# Nanobody substitutions against a DUF2799 domain-containing protein

The target was a DUF2799 domain-containing protein from Gammaproteobacteria. Its binding site combined helical surfaces with neighbouring loops. All complexes described here were modelled, and the binding outcomes are predictions drawn from them rather than measurements.

Target sequence: MKRIFFLLTIFIIAGCASQNDFPDSANTQAWQVYGQERAEKGFVEHTKQDLIKQSGLGTLNDEAIKAYRQGYLIGQKQYCSQNASWLGSTGQAYRGICDNIDPFFRQDYMSGVQSHADSL

Starting nanobody: QGQLVESGGGLVQPGGSLRLSCADAGDFFSTFLYAWYRQAPGKERELVARITSDGNTGYADFVKGRFTISRDNAKSTLYLQMNSLKPEDTAMYYCARLNIDVITGDINWYWGQGTRVTVSA

Co-folded model of the target and the binder:
């Protein structure tokens, strides 16, 4: 009775599903918003290869990648204008996105981290 | 366009004070990060202080407690109040603006011509 064994499909449970929050590849405005929100949350900019891999799209047009970069720069400027010492003092993470545009941001963040640790 | 013009440098005795100014003739002053740099004879240019568009300040260790960076967005002018001046503070002082071009992706510093500060007896 080998016919039942032939019909059994192997359940493959992937640890990570495809990213559902990525914009449609044709929607350049949505890619600009995505890039801006990513930088405003303090995350490092995706490379082109990372965007393609994580989105599950296989390819991504140059206009979407450019819009992502433009949005990211807008969000990065805004994120890097905040009070870095406050960011550190509240225990929030800093992933280094301001290091190349504000030479004192990391120093101020670390001062805030020290203040947070002293208050505990 | 957007030329930075420093002023307020001069000769001062140790322990004295100076206030440097930097006028930015361009638009959108309130949106930029500004910094003061200095260059002593025979040395590399070094960052002194910066102020963000939100008014957050940062200082090099060698000037903390003596210098104050500030901005007046209504006058499009950046300031450096320099107190308790030392001979080691003798340098050409430069105003700088950080430009982030969101269209081209370029990130560049634009510099003024500098103003000379001399601290000697």
């Amino acid at each position: 009775m080998k016919r039942i064994f032939f019909l059994l499909t192997i359940f493959i449970i992937a640890g990570c599903a495809s990213q559902n929050d990525f914009p449609d590849s044709a929607n350049t405005q949505a890619w600009q918003v995505y890039g801006q929100e990513r930088a405003e949350k303090g995350f490092v900019e995706h490379t082109k290869q990372d965007l393609i891999k994580q989105s599950g799209l296989g390819t991504l047009n140059d206009e979407a990648i450019k819009a992502y970069r433009q949005g990211y720069l807008i969000g990065q400027k805004q994120y890097c204008s905040q009070n870095a010492s406050w960011l550190g003092s509240t225990g929030q993470a800093y992933r280094g996105i301001c290091d190349n545009i504000d030479p004192f941001f990391r120093q101020d963040y670390m001062s805030g981290v020290q203040s947070h640790a002293d208050s505990l | 366009q957007g030329q930075l013009v420093e002023s307020g440098g001069g000769l001062v005795q140790p322990g004295g004070s100076l206030r440097l100014s930097c006028a930015d003739a361009g638009d959108f002053f309130s949106t930029f990060l500004y910094a003061w740099y200095r260059q002593a004879p025979g040395k590399e240019r070094e960052l002194v202080a910066r102020i963000t568009s939100d008014g957050n300040t940062g200082y090099a260790d060698f000037v903390k407690g003596r210098f104050t960076i500030s901005r007046d967005n209504a006058k499009s002018t950046l300031y450096l109040q320099m107190n308790s001046l030392k001979p080691e503070d003798t340098a050409m002082y430069y105003c700088a603006r950080l430009n982030i071009d969101v269209i081209t992706g370029d990130i560049n510093w634009y510099w003024g011509q500098g103003t000379r500060v001399t601290v000697s007896a």

Residues are numbered sequentially along each chain, not by an antibody scheme. Each variant was made from the parent sequence, meaning the best design up to that point, and compared with it.

## 1. D106S

D106S replaced Asp106 in the binder's CDR3. Its original contacts were unknown, because the starting nanobody could not be placed reliably on the target. In this model, the substitution appeared to leave the binder better at binding, and it was carried forward.

Ser106 had no consistent partner on the target, so contacts did not explain the gain. Removing a negative charge may have favoured a suitable loop conformation.

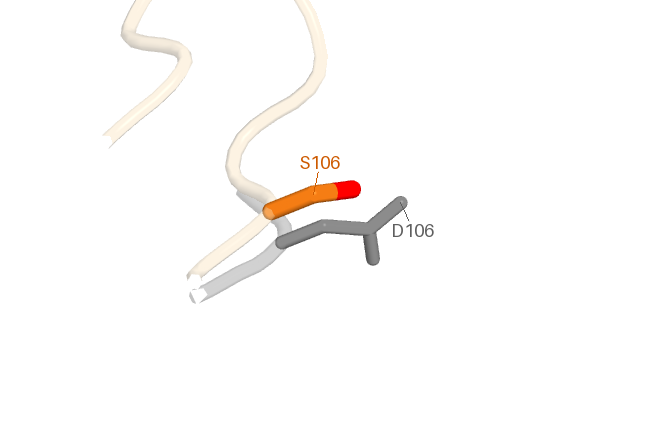
Close-up of D106S, with the old side chain gray and the new one orange; target residues, blue in these views, are too distant to be drawn here. These views use one predicted model apiece and draw its polar contacts as dashes; the description keeps to bonds found in a majority of the models.

## 2. N56T

N56T altered CDR2, where Asn56 hydrogen-bonded to the backbone of target Ser81 and Gln82. It also rested against target Asn83 and hydrogen-bonded to it. Versus the parent sequence, the variant was predicted to bind far worse, and it was dropped.

No reliable complex emerged. Threonine is shorter and branches close to the backbone, so it probably could not reproduce the bonds of the asparagine amide.

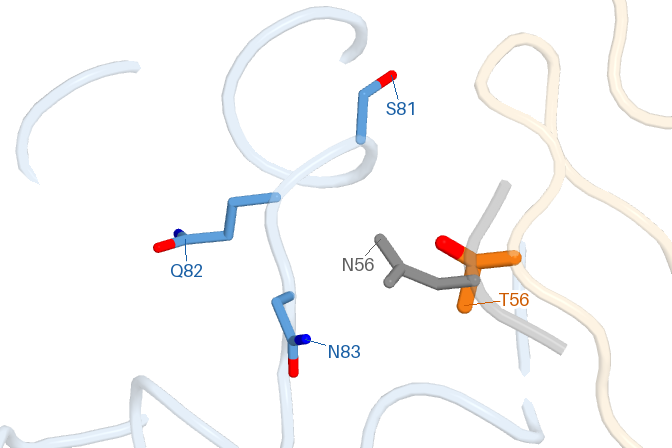
N56T with target Ser81, Gln82 and Asn83.

## 3. G105L

G105L added a side chain at Gly105 in CDR3, which had formed a backbone hydrogen bond to target Arg69. The variant's predicted affinity rose far above that of the parent sequence, and the substitution was kept.

Leu105 lay against target Arg69 and Gln70, while binder Val102 gained a backbone hydrogen bond to Gln70. Both target side chains have nonpolar stems beneath their polar tips, which leucine probably covered. Replacing flexible glycine may also have steadied the loop.

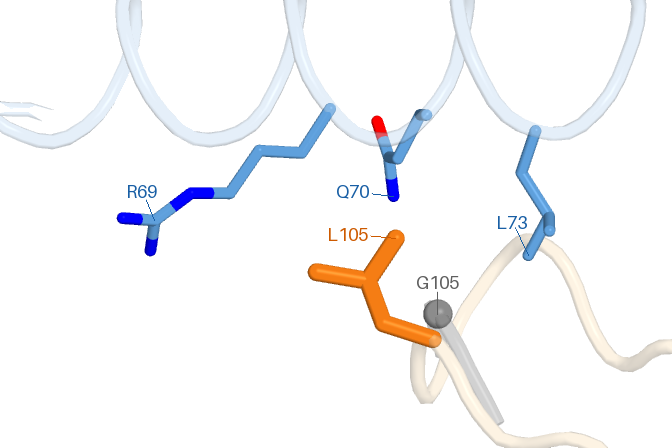
G105L with target Arg69, Gln70 and Leu73.

## 4. T31E

T31E introduced a negative charge in CDR1, where Thr31 made a backbone hydrogen bond to target Lys77. The model expected binding to hold, and the parent sequence stayed unchanged.

Glu31 made no lasting target contact. Elsewhere, binder Asn56 gained a hydrogen bond to target Asn83 relative to this parent, while binder Thr52 lost one to the backbone of target Ser81. These shifts may have offset each other.

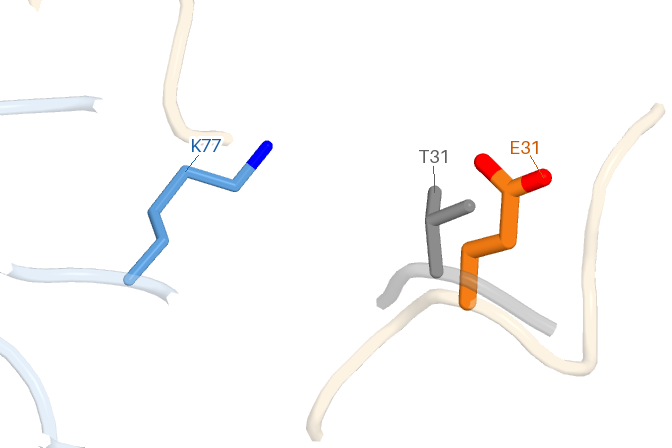
T31E with target Lys77.

## 5. T57P

T57P replaced Thr57 in CDR2, which only grazed target Asp108. In this model, the substitution appeared to leave binding no better or worse, and it was not adopted.

Pro57 made similarly faint contact with Asp108. The position probably contributed little to the interface, and its backbone seemed to tolerate the proline ring.

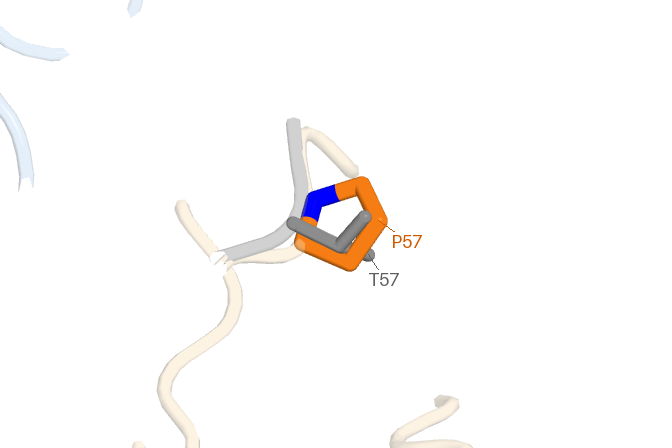
T57P, with no target residue near enough to draw.

## 6. L33K

L33K placed lysine in CDR1, where Leu33 sat against target Asp102. Versus the parent sequence, computed binding was far worse, so leucine stayed.

The variant had no dependable placement on the target. Although lysine could in principle pair with aspartate, partly burying its charge may have cost more than pairing returned.

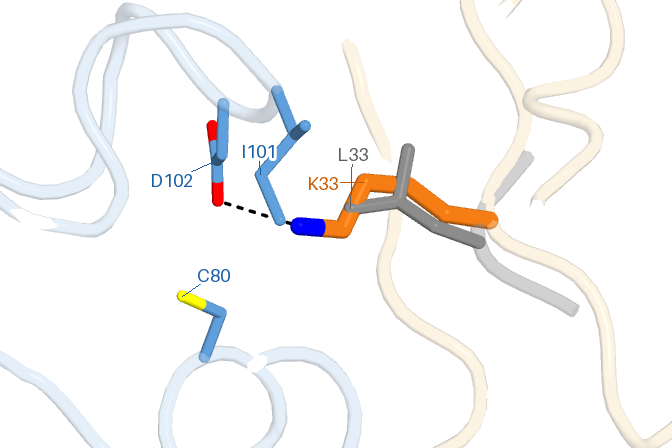
L33K with target Cys80, Ile101 and Asp102.

## 7. L105Y

L105Y put an aromatic ring in place of Leu105, the CDR3 residue lying against target Arg69 and Gln70. The variant's predicted affinity sank far below that of the parent sequence, and it was set aside.

The model could not settle on a bound arrangement. Tyrosine's larger, rigid side chain probably did not fit the space that accommodated leucine.

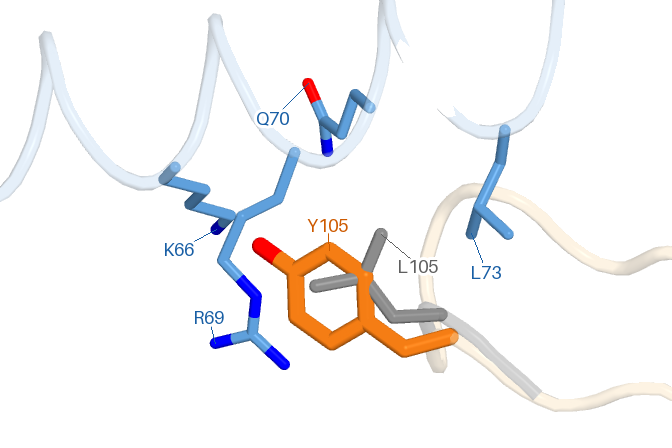
L105Y with target Lys66, Arg69, Gln70 and Leu73.

## 8. Y59F

Y59F removed the hydroxyl from Tyr59 in CDR2, a residue with a backbone hydrogen bond to target Gln107. Binding was expected to hold about level, and the parent sequence was retained.

Phe59 kept that backbone bond, suggesting that the hydroxyl added little.

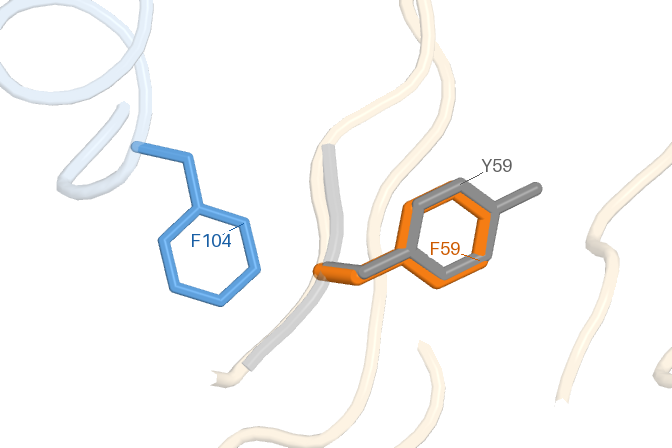
Y59F with target Phe104.

## 9. L98K

L98K changed Leu98 in CDR3, which packed against target Ile101. In this model, the substitution appeared to leave the binder far worse at binding, and it was discarded.

No trustworthy complex was obtained. The likely cause was that a charged group, which prefers water, had disrupted a contact between hydrophobic side chains.

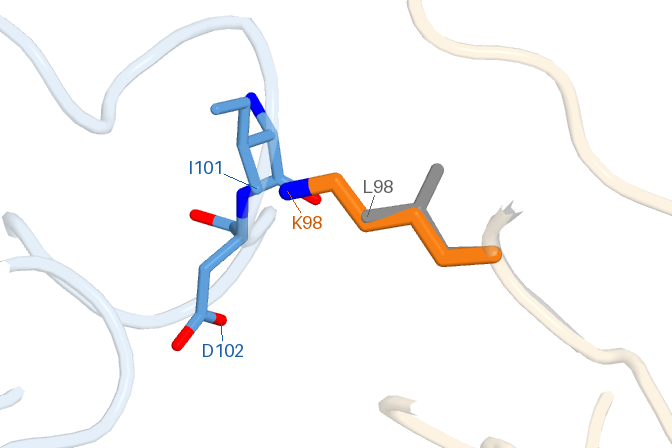
L98K laid onto the parent's pose, with target Ile101 and Asp102.

## 10. D54G

D54G removed the side chain of Asp54 in CDR2, which touched target Ser81 and hydrogen-bonded to it. Versus the parent sequence, the variant was predicted to bind better, and it became the new parent.

Gly54 had no persistent target contact. Binder Thr31 also lost its backbone hydrogen bond to target Lys77, and binder Thr52 lost its bond to the Ser81 backbone. The contacts therefore did not account for the improvement. Glycine may have relaxed the turn or spared the cost of drawing a carboxylate out of water.

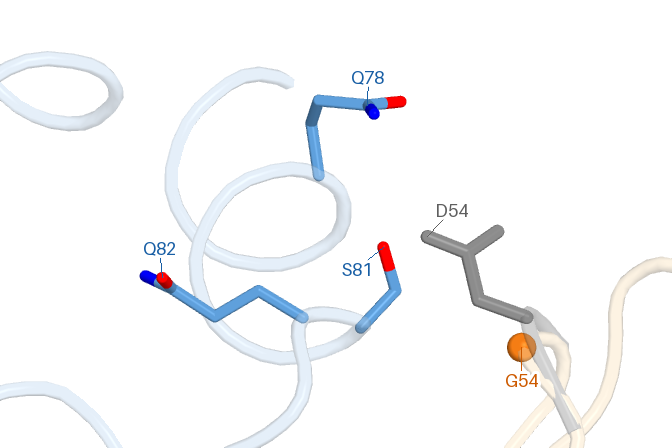
D54G with target Gln78, Ser81 and Gln82.

## 11. Y59N

Y59N exchanged the ring of binder Tyr59 for a small amide, at the CDR2 position with a backbone hydrogen bond to target Gln107. The variant's modelled affinity stayed about level with that of the parent sequence, which was kept.

Asn59 preserved the bond, so the aromatic ring also seemed dispensable.

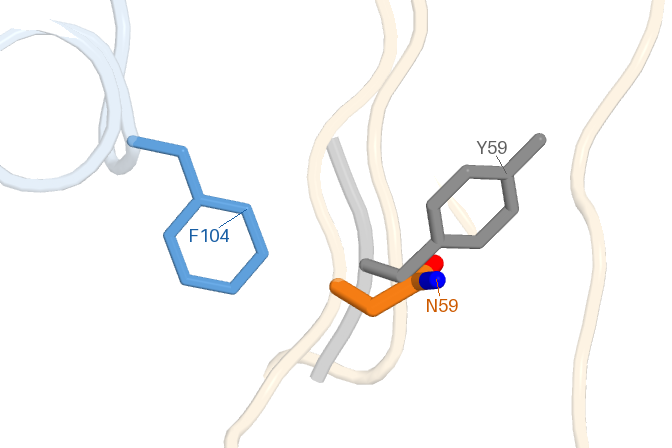
Y59N with target Phe104.

## 12. L105E

L105E introduced an acid where binder Leu105 met target Arg69 and Gln70. The model expected binding to fall, and the substitution was not taken forward.

Glu105 still lay against both residues but formed no salt bridge with Arg69, and binder Val102 lost its packing against target Leu73. This patch apparently suited a nonpolar side chain better than a complementary charge.

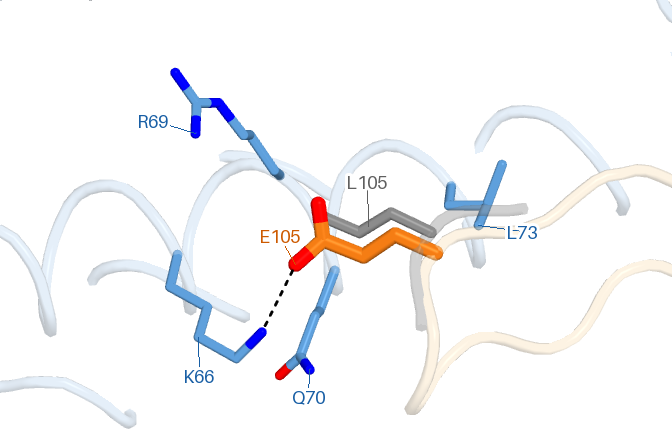
L105E with target Lys66, Arg69, Gln70 and Leu73.

## 13. Y59R

Y59R put a long, positive side chain in place of binder Tyr59, whose backbone hydrogen bond reached target Gln107. In this model, binding appeared neither better nor worse, and tyrosine remained.

Arg59 lacked that bond and merely brushed target Phe104 and Gln107. Even the backbone interaction therefore seemed to matter little.

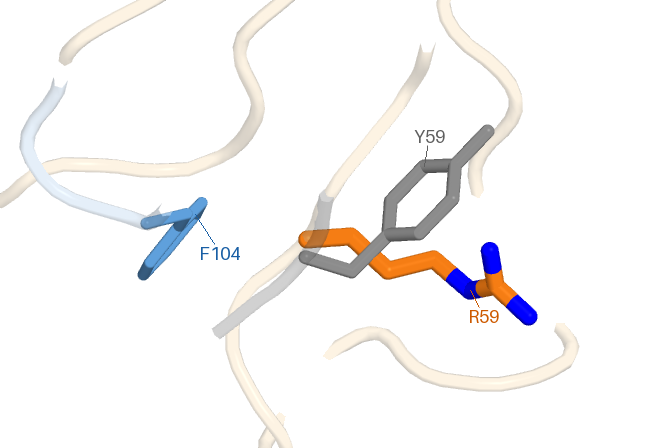
Y59R with target Phe104.

## 14. R50F

R50F replaced Arg50 in CDR2, which formed salt bridges with target Asp102 and Asp108 and pressed against Asp102 and Phe104. Versus the parent sequence, predicted binding was far worse, and the variant was rejected.

It could not be positioned with confidence. Phenylalanine offered bulk without charge, probably leaving the target's aspartates without a partner.

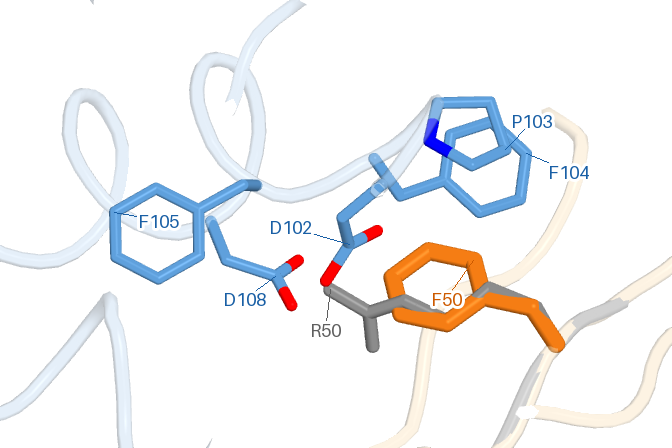
R50F laid onto the parent's pose, with target Asp102, Pro103, Phe104, Phe105 and Asp108.

## 15. R50K

R50K substituted another positive residue for binder Arg50, which bridged target Asp102 and Asp108 and lay against Phe104. The variant's computed affinity dropped far below that of the parent sequence, so arginine stayed.

Lys50 kept the packing against Asp102 and Phe104 and the salt bridge to Asp102, but not the bridge to Asp108. Binder Trp109 also lost contact with target Pro103. Arginine's broad guanidinium group probably spanned the aspartates in a way that lysine's amine could not.

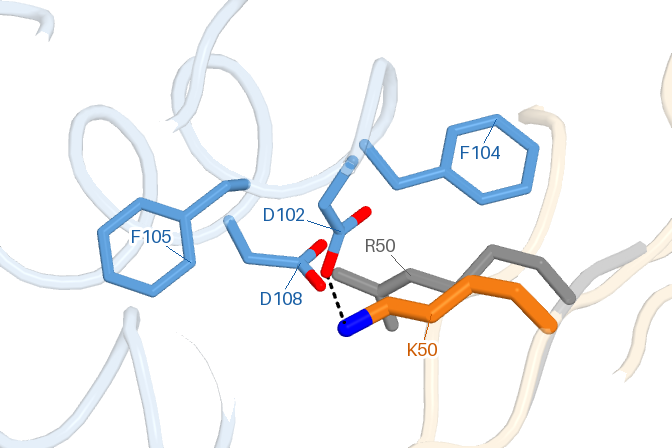
R50K with target Asp102, Phe104, Phe105 and Asp108.

## Best design and target preferences

The best design carried D54G, G105L and D106S. It was predicted to bind far better than the starting nanobody, with moderate confidence in the modelled interface.

Final sequence: QGQLVESGGGLVQPGGSLRLSCADAGDFFSTFLYAWYRQAPGKERELVARITSGGNTGYADFVKGRFTISRDNAKSTLYLQMNSLKPEDTAMYYCARLNIDVITLSINWYWGQGTRVTVSA

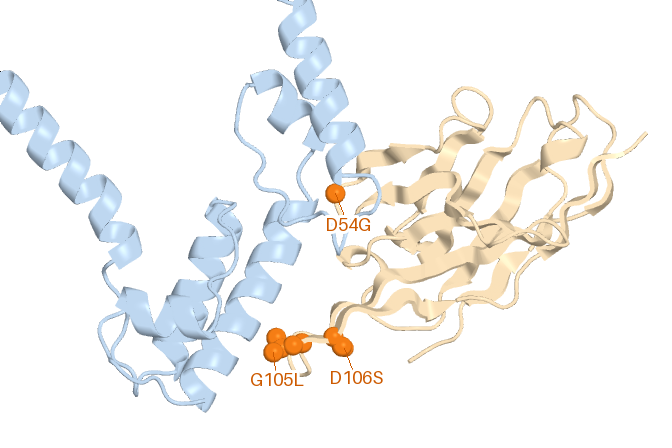
The final complex, with the target pale blue, the binder pale orange and side chains that differ from the start as orange spheres.

The predictions favoured a binder with arginine at position 50 to bridge target Asp102 and Asp108, and asparagine at 56 to hydrogen-bond with target Asn83. They also favoured leucine at 33 against target Asp102, at 98 against Ile101, and at 105 against Arg69 and Gln70.

Other hydrophobic contacts appeared in the model but were not tested by substitution. Binder Ile100, Val102 and Ile107 gathered around target Leu73, while binder Leu47 and Trp109 met target Pro103.

Small, uncharged residues were preferred over aspartate at binder positions 54 and 106, whereas 31, 57 and 59 tolerated the replacements tried. The predictions argued against lysine at 33 or 98, tyrosine or glutamate at 105, threonine at 56, and phenylalanine or even lysine at 50.